# A helical minibinder against a lactoylglutathione lyase relative

The starting design was an 86-residue minibinder that rested its first and third helices against a predicted enzyme from Eubacteriales, related to lactoylglutathione lyase.

Target sequence: MEFQGALFAVRSMAVSRSFYETVLGRKVALDFGANLVFEGGPTLQEGFSALAGFPEERTVYRAHNAELYFESQDFDGDAARVKAAGVELLHEVREYPWGQRVLRFYDPDGHIIELGEAMSTVVLRFLDQGMSEEEVCVRSQHPMEFIRQCKALRKA

Starting binder sequence: GTPYEEKQRWYRENKDMVFRNLRRALAVAEAELEASGDDSKAAREYKARIKALFRKADRYQKKANRGELTEEQYEELIRQIADLNQ

A model of the two together, with the target as the first chain:
């Protein structure tokens, strides 16, 4: 078996397409009307209960048992765009002990979206604050080779 | 490659995903029509359009499997199916 992506039920394709394109900055790869495929995923499906053959009242929105995770190289800009869109937040911007900032919010159908700061950005910020490579390894919970890769890519 | 050659290759490489998802869209249209209980002349004509698009998808998938489906034919079929949801 090979993983071929995830499909999520949506109540209105027009609403969800607008959200994923303008708030999440995703690009549509294929538009079949009731089925929409984004580059890199996910697939969105109107009428999922009909497709799968169960009554719609069994569909559980806002189930709080899954999330779609997106990484940002410009966390401040992306988080500002998300908040300006007026989405319902699950929690405010939070920084984990390893320095990563994250924001969780709901899509139009109550699917949880996590926006996470790329760890390369976090590592470079710690170095710019004057931490040694060894201190950054401990603080970020990442191996030395990752720290050095981040430094090498910035110099490139 | 040219932009045309890149799009043609993309369709060739992704043909299974294309036909899988277009059939999902057709199946929903058919299921929602049946659930509506509408048996008017317009509803019967709509059902016939859905059936014709299933048959066209079968023919086009066979051509795609032989490497004979063009970018224009992919886009024609996609548009026809998207238009069902208008």
């Amino acid at each position: 078996m090979e993983f071929q992506g995830a499909l999520f039920a949506v109540r209105s394709m027009a609403v969800s397409r607008s959200f994923y394109e303008t708030v999440l900055g995703r690009k549509v790869a294929l538009d079949f009307g009731a089925n929409l495929v984004f580059e890199g995923g996910p697939t969105l499906q109107e009428g999922f209960s009909a497709l799968a053959g169960f009554p719609e009242e069994r569909t559980v929105y806002r189930a709080h048992n899954a999330e779609l995770y997106f990484e940002s190289q410009d966390f401040d800009g992306d988080a500002a765009r998300v908040k300006a869109a007026g989405v319902e937040l699950l929690h405010e911007v939070r920084e984990y002990p390893w320095g990563q900032r994250v924001l969780r919010f709901y899509d139009p159908d109550g699917h949880i979206i996590e926006l996470g700061e790329a760890m390369s950005t976090v590592v470079l910020r710690f170095l710019d604050q004057g931490m040694s490579e060894e201190e950054v390894c401990v603080r970020s919970q990442h191996p030395m080779e990752f720290i050095r890769q981040c430094k090498a890519l910035r110099k490139a | 490659g040219t932009p045309y050659e890149e799009k043609q290759r993309w369709y060739r490489e992704n043909k299974d995903m294309v036909f899988r998802n277009l059939r999902r869209a057709l199946a929903v249209a058919e299921a929602e029509l049946e659930a509506s209980g509408d048996d008017s002349k317009a509803a019967r004509e709509y059902k016939a359009r859905i059936k014709a698009l299933f048959r066209k998808a079968d023919r086009y998938q066979k051509k795609a499997n032989r490497g004979e489906l063009t970018e224009e034919q992919y886009e024609e079929l996609i548009r026809q199916i998207a238009d069902l949801n208008q």

Along the binder's first helix, Trp10, Met17 and Val18 gathered around target Leu30, Asn21 met target Phe32, Asn35 and Val37, and Arg24 and Val28 reached target Leu51. From the third helix, Ile78, Ala82 and Asn85 covered the target loop running from Phe32 to Ala34. All structures and binding effects described here, however plausible, were computed rather than measured.

## 1. Asparagine 21 to serine

Changing binder asparagine 21 to serine was expected to reduce affinity greatly. The asparagine had hydrogen-bonded to target Asn35 while lying against Phe32 and Val37. Serine may be too short to do the same, though the candidate could not be placed reliably on the target.

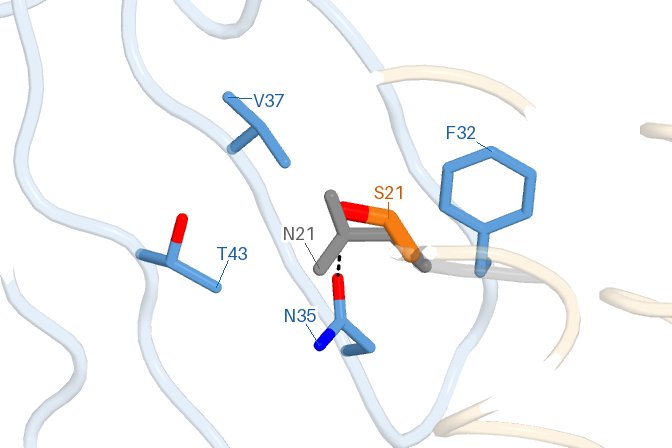
Asparagine 21 to serine, with the old side chain in gray, the new one in orange, and target Phe32, Asn35, Val37 and Thr43 in blue. Each close-up shows one of several predicted models, with close polar atoms joined by dashes; the text goes by what most predictions agree on, which may be fewer bonds.

## 2. Alanine 25 to serine

A large loss of affinity was predicted for alanine 25 to serine, in the first helix. The alanine had only grazed target Phe32 and Asn35, and the candidate had no dependable binding arrangement. A hydroxyl may be hard to accommodate there, but such light contacts left the size of the loss unexplained.

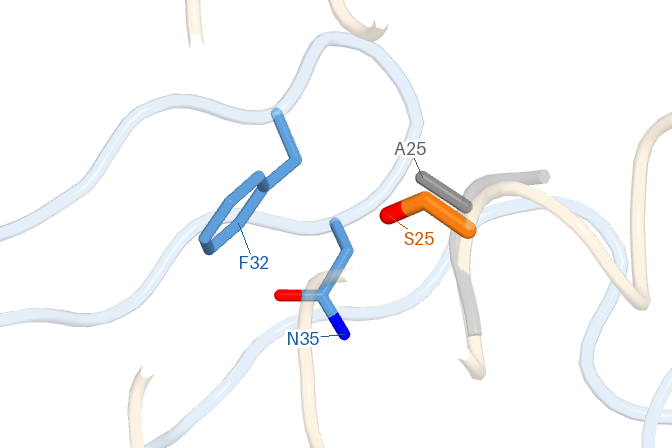
Alanine 25 to serine, beside target Phe32 and Asn35.

## 3. Alanine 82 to glutamine

The substitution of alanine 82 to glutamine, in the third helix, was expected to leave affinity about the same. Packing against target Phe32 gave way to a hydrogen bond with the backbone of Asp31, perhaps an even trade. The starting design remained the best so far.

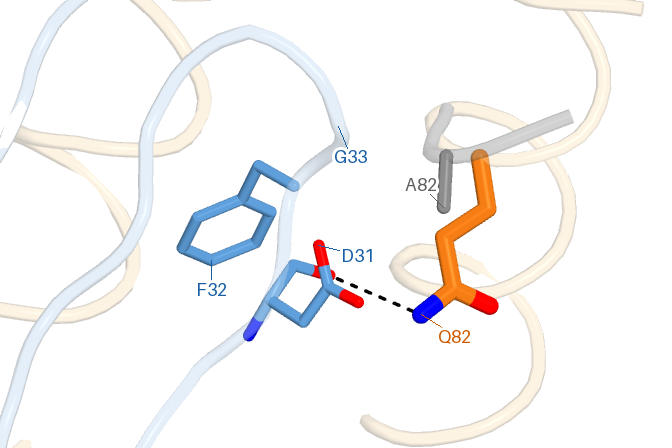
Alanine 82 to glutamine, with target Asp31, Phe32 and Gly33.

## 4. Arginine 24 to valine

Arginine 24 to valine was expected to reduce affinity sharply. From the first helix, the arginine had lain against target Leu7, on a strand, and Leu51, on a helix. A short, branched valine probably could not span the two, although no trustworthy model of this complex emerged.

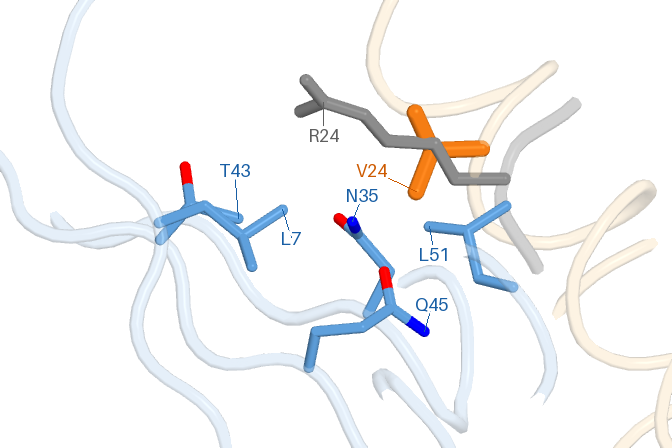
Arginine 24 to valine, among target Leu7, Asn35, Thr43, Gln45 and Leu51.

## 5. Asparagine 85 to phenylalanine

Near the end of the third helix, asparagine 85 to phenylalanine was expected to enhance affinity. The new residue gave up a hydrogen bond to the backbone of target Phe32 but kept contact with Gly33 and Ala34. Such small residues leave a loop's surface accessible, and a flat ring plausibly covered it better. This candidate became the best design so far.

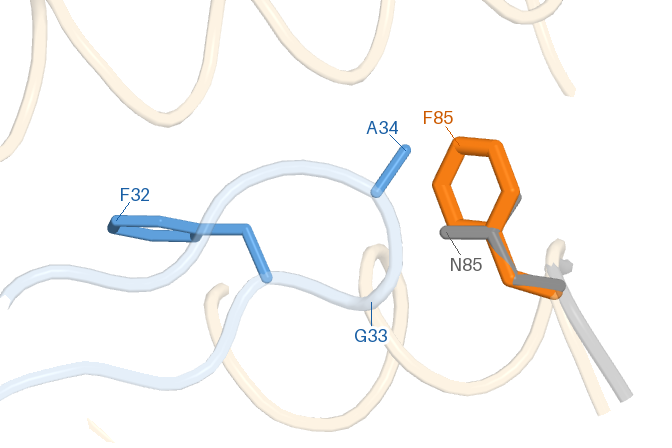
Asparagine 85 to phenylalanine, next to target Phe32, Gly33 and Ala34.

## 6. Phenylalanine 85 to tyrosine

Taking the new phenylalanine 85 to tyrosine was expected to reduce affinity. Both rings rested on target Gly33 and Ala34, so the contacts did not explain the difference. The added hydroxyl may have lost water without gaining a partner. Phe85 was kept.

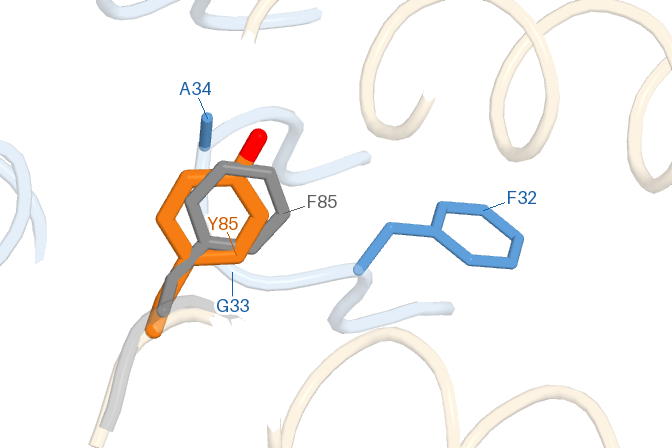
Phenylalanine 85 to tyrosine, with target Phe32, Gly33 and Ala34.

## 7. Leucine 22 to isoleucine

Predicted affinity fell steeply with leucine 22 to isoleucine. Either side chain touched target Phe32, but contacts shifted elsewhere along the first helix. Binder Val18 moved from target Leu30 to Phe32, and binder Val28 picked up target Ala34. Binder Asn21 lost target Val37 and exchanged its hydrogen bond to Asn35 for one involving backbone. Branching close to the main chain may have nudged the helix out of position.

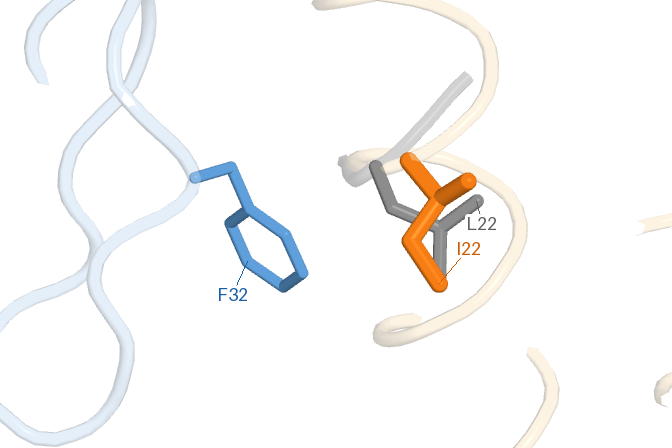
Leucine 22 to isoleucine, beside target Phe32.

## 8. Arginine 24 to methionine

The change of arginine 24 to methionine was expected to reduce affinity. Methionine held on to target Leu51 but no longer met Leu7. Together with the valine candidate, this suggested that the position needs enough length to reach both leucines, and that hydrophobic character alone is insufficient.

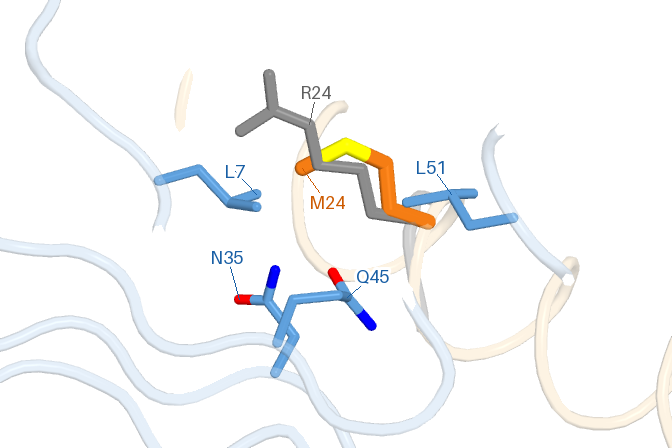
Arginine 24 to methionine, with target Leu7, Asn35, Gln45 and Leu51.

## 9. Arginine 20 to alanine and valine 28 to leucine

Two first-helix substitutions, arginine 20 to alanine and valine 28 to leucine, were together expected to reduce affinity severely. Arg20 had only brushed target Gln4, whereas Val28 had sat against target Gly47 and Leu51. The larger leucine might have crowded that site, but the candidate's placement was uncertain and neither substitution was tested alone.

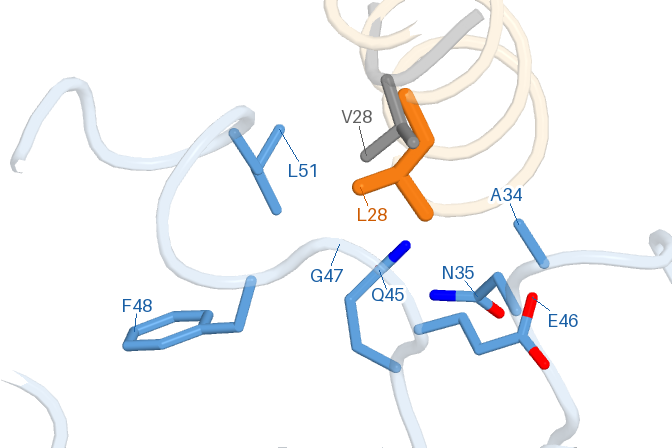
Valine 28 to leucine, with the candidate superimposed on the earlier design's pose, near target residues including Gly47, Phe48 and Leu51.

## 10. Asparagine 21 to serine

Repeated in the design carrying Phe85, asparagine 21 to serine was again expected to reduce affinity greatly. Once more, no convincing complex resulted. The phenylalanine on the third helix apparently could not make up for removing the asparagine that engaged target Phe32, Asn35 and Val37.

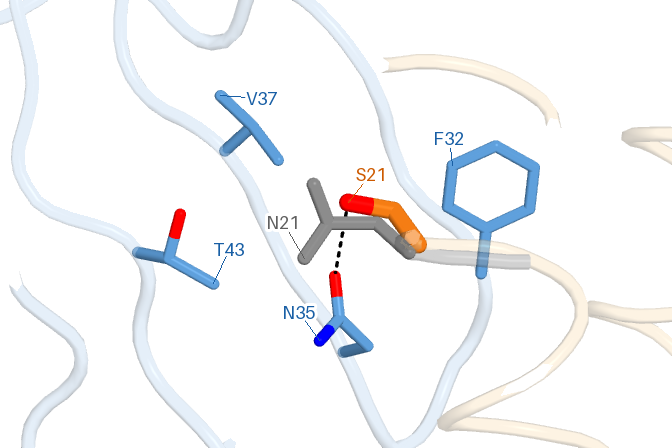
Asparagine 21 to serine, facing target Phe32, Asn35, Val37 and Thr43.

## 11. Leucine 22 to glycine

Leucine 22 to glycine was expected to enhance affinity. Glycine scarcely reached target Phe32, and binder Ala25 also stopped packing against that ring, so the contacts offered no direct explanation. Glycine usually destabilizes a helix, too. Relief of crowding near Phe32 would fit both this outcome and that of isoleucine, but remained an inference. Gly22 joined Phe85 in the best design so far.

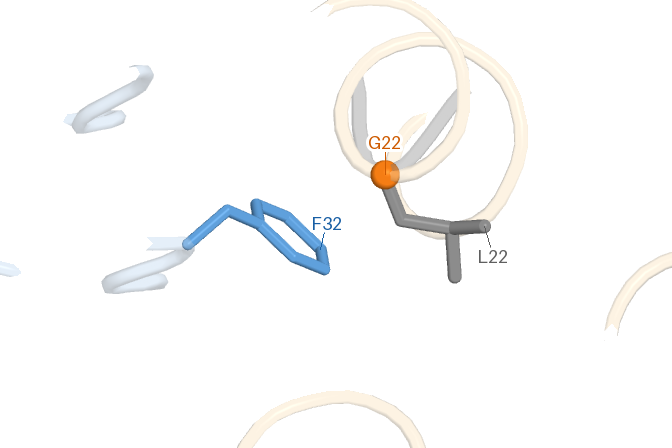
Leucine 22 to glycine, near target Phe32.

## 12. Alanine 27 to isoleucine and glutamate 71 to valine

A gain in affinity was predicted when alanine 27 to isoleucine was paired with glutamate 71 to valine. On the first helix, isoleucine settled against target Leu51, which alanine had hardly reached. Position 71, on the third helix, had no lasting target contact in either form. The new hydrophobic contact was a plausible contributor, but the two effects were not separated. Both substitutions were carried forward.

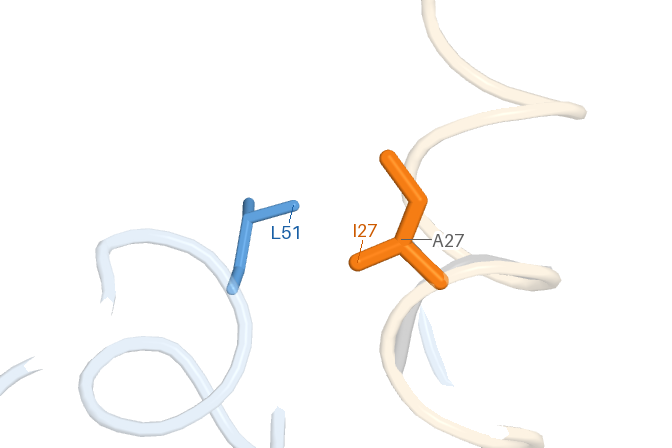
Alanine 27 to isoleucine, beside target Leu51.

## 13. Arginine 12 to aspartate

Little change in affinity was expected from arginine 12 to aspartate. Neither side chain engaged the target consistently from this first-helix position, which may be why reversing the charge was tolerated. The substitution was not retained.

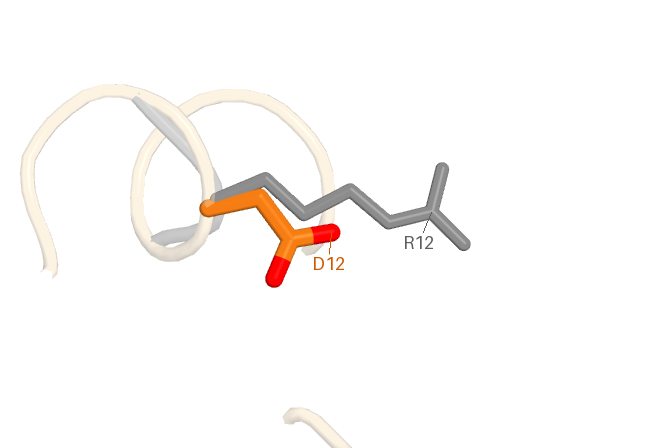
Arginine 12 to aspartate, with no target residue near enough to be drawn.

## 14. Arginine 24 to methionine

With Gly22, Ile27 and Val71 now present, arginine 24 to methionine was still expected to reduce affinity. As before, contact with target Leu51 survived and contact with Leu7 disappeared. The extra packing of binder Ile27 on target Leu51 did not seem to replace the arginine's reach, and Arg24 stayed.

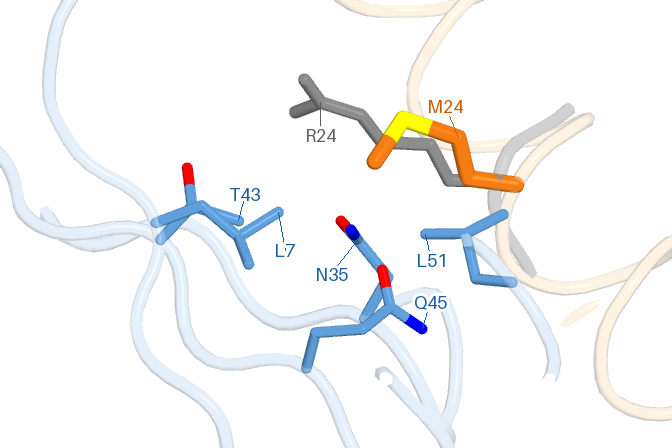
Arginine 24 to methionine, among target Leu7, Asn35, Thr43, Gln45 and Leu51.

## 15. Glutamine 61 to glutamate

In the second helix, glutamine 61 to glutamate was expected to enhance affinity. Neither residue made persistent contact with the target, so the interface did not account for the gain. A negative charge might have steadied this lysine- and arginine-rich stretch of the binder. The candidate became the best design so far.

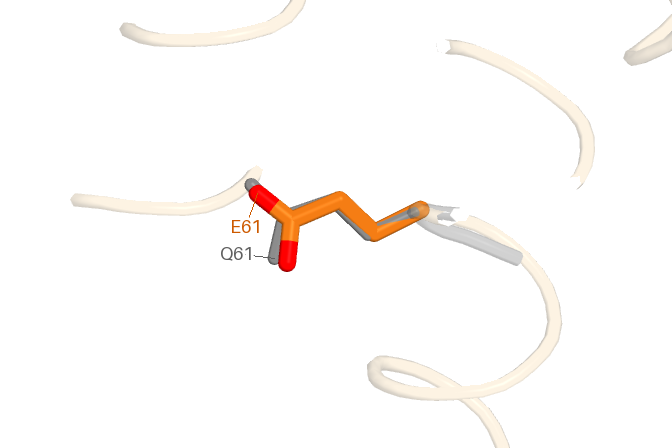
Glutamine 61 to glutamate, with no target residue close enough to show.

## 16. Asparagine 21 to threonine

Asparagine 21 to threonine brought a large drop in predicted affinity. Threonine still touched target Phe32 and Asn35, but lacked the hydrogen bond to Asn35 and the contact with Val37. Binder Met17 also lost target Val37, and binder Arg24 lost target Leu7. As with serine, a short hydroxyl side chain seemed unable to stand in for the amide, which may help seat the whole helix.

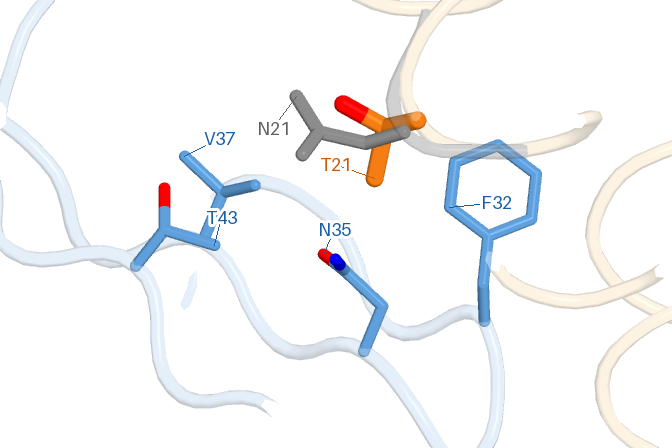
Asparagine 21 to threonine, with target Phe32, Asn35, Val37 and Thr43.

## 17. Isoleucine 78 to valine

Shortening isoleucine 78 to valine, in the third helix, was expected to leave affinity essentially unchanged. Valine preserved the contact with target Phe32, suggesting that the extra carbon contributed little. Ile78 was retained.

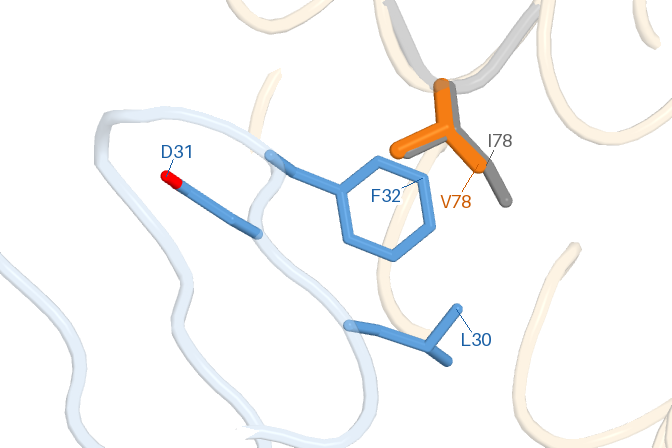
Isoleucine 78 to valine, near target Leu30, Asp31 and Phe32.

## The final design and what the target favors

The best design overall was candidate 15, which differed from the start by Gly22, Ile27, Glu61, Val71 and Phe85. Together these substitutions were expected to enhance affinity greatly, and the interface was modelled with confidence.

Final binder sequence: GTPYEEKQRWYRENKDMVFRNGRRALIVAEAELEASGDDSKAAREYKARIKALFRKADRYEKKANRGELTVEQYEELIRQIADLFQ

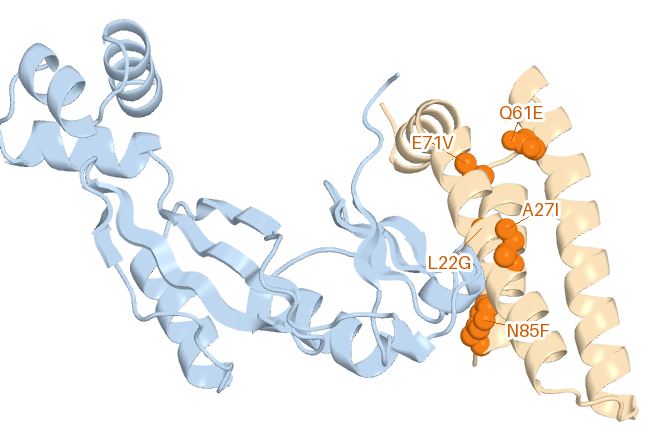
The whole final complex, with the target in pale blue, the binder in pale orange, and side chains that differ from the start as orange spheres.

In the final model, the binder's first helix covered target Leu30 with Trp10, Met17 and Val18, and target Leu51 with Arg24, Ile27 and Val28. Between these patches, binder Asn21 hydrogen-bonded to target Asn35. The third helix met target Phe32 with Ile78, Ile81 and Ala82, and laid Phe85 over target Gly33 and Ala34.

The predictions favored a binder with asparagine's amide at 21, arginine's long reach at 24, glycine at 22 and an aromatic ring without a hydroxyl at 85. They also favored isoleucine at 27, tested only alongside valine at 71, and glutamate at 61, away from the interface. Positions 12, 78 and 82 each tolerated the one alternative tried. The predictions weighed against serine or threonine at 21, isoleucine at 22, valine or methionine at 24, serine at 25, and the pairing of alanine at 20 with leucine at 28, all in the stretch of the first helix where the fit appeared most exacting.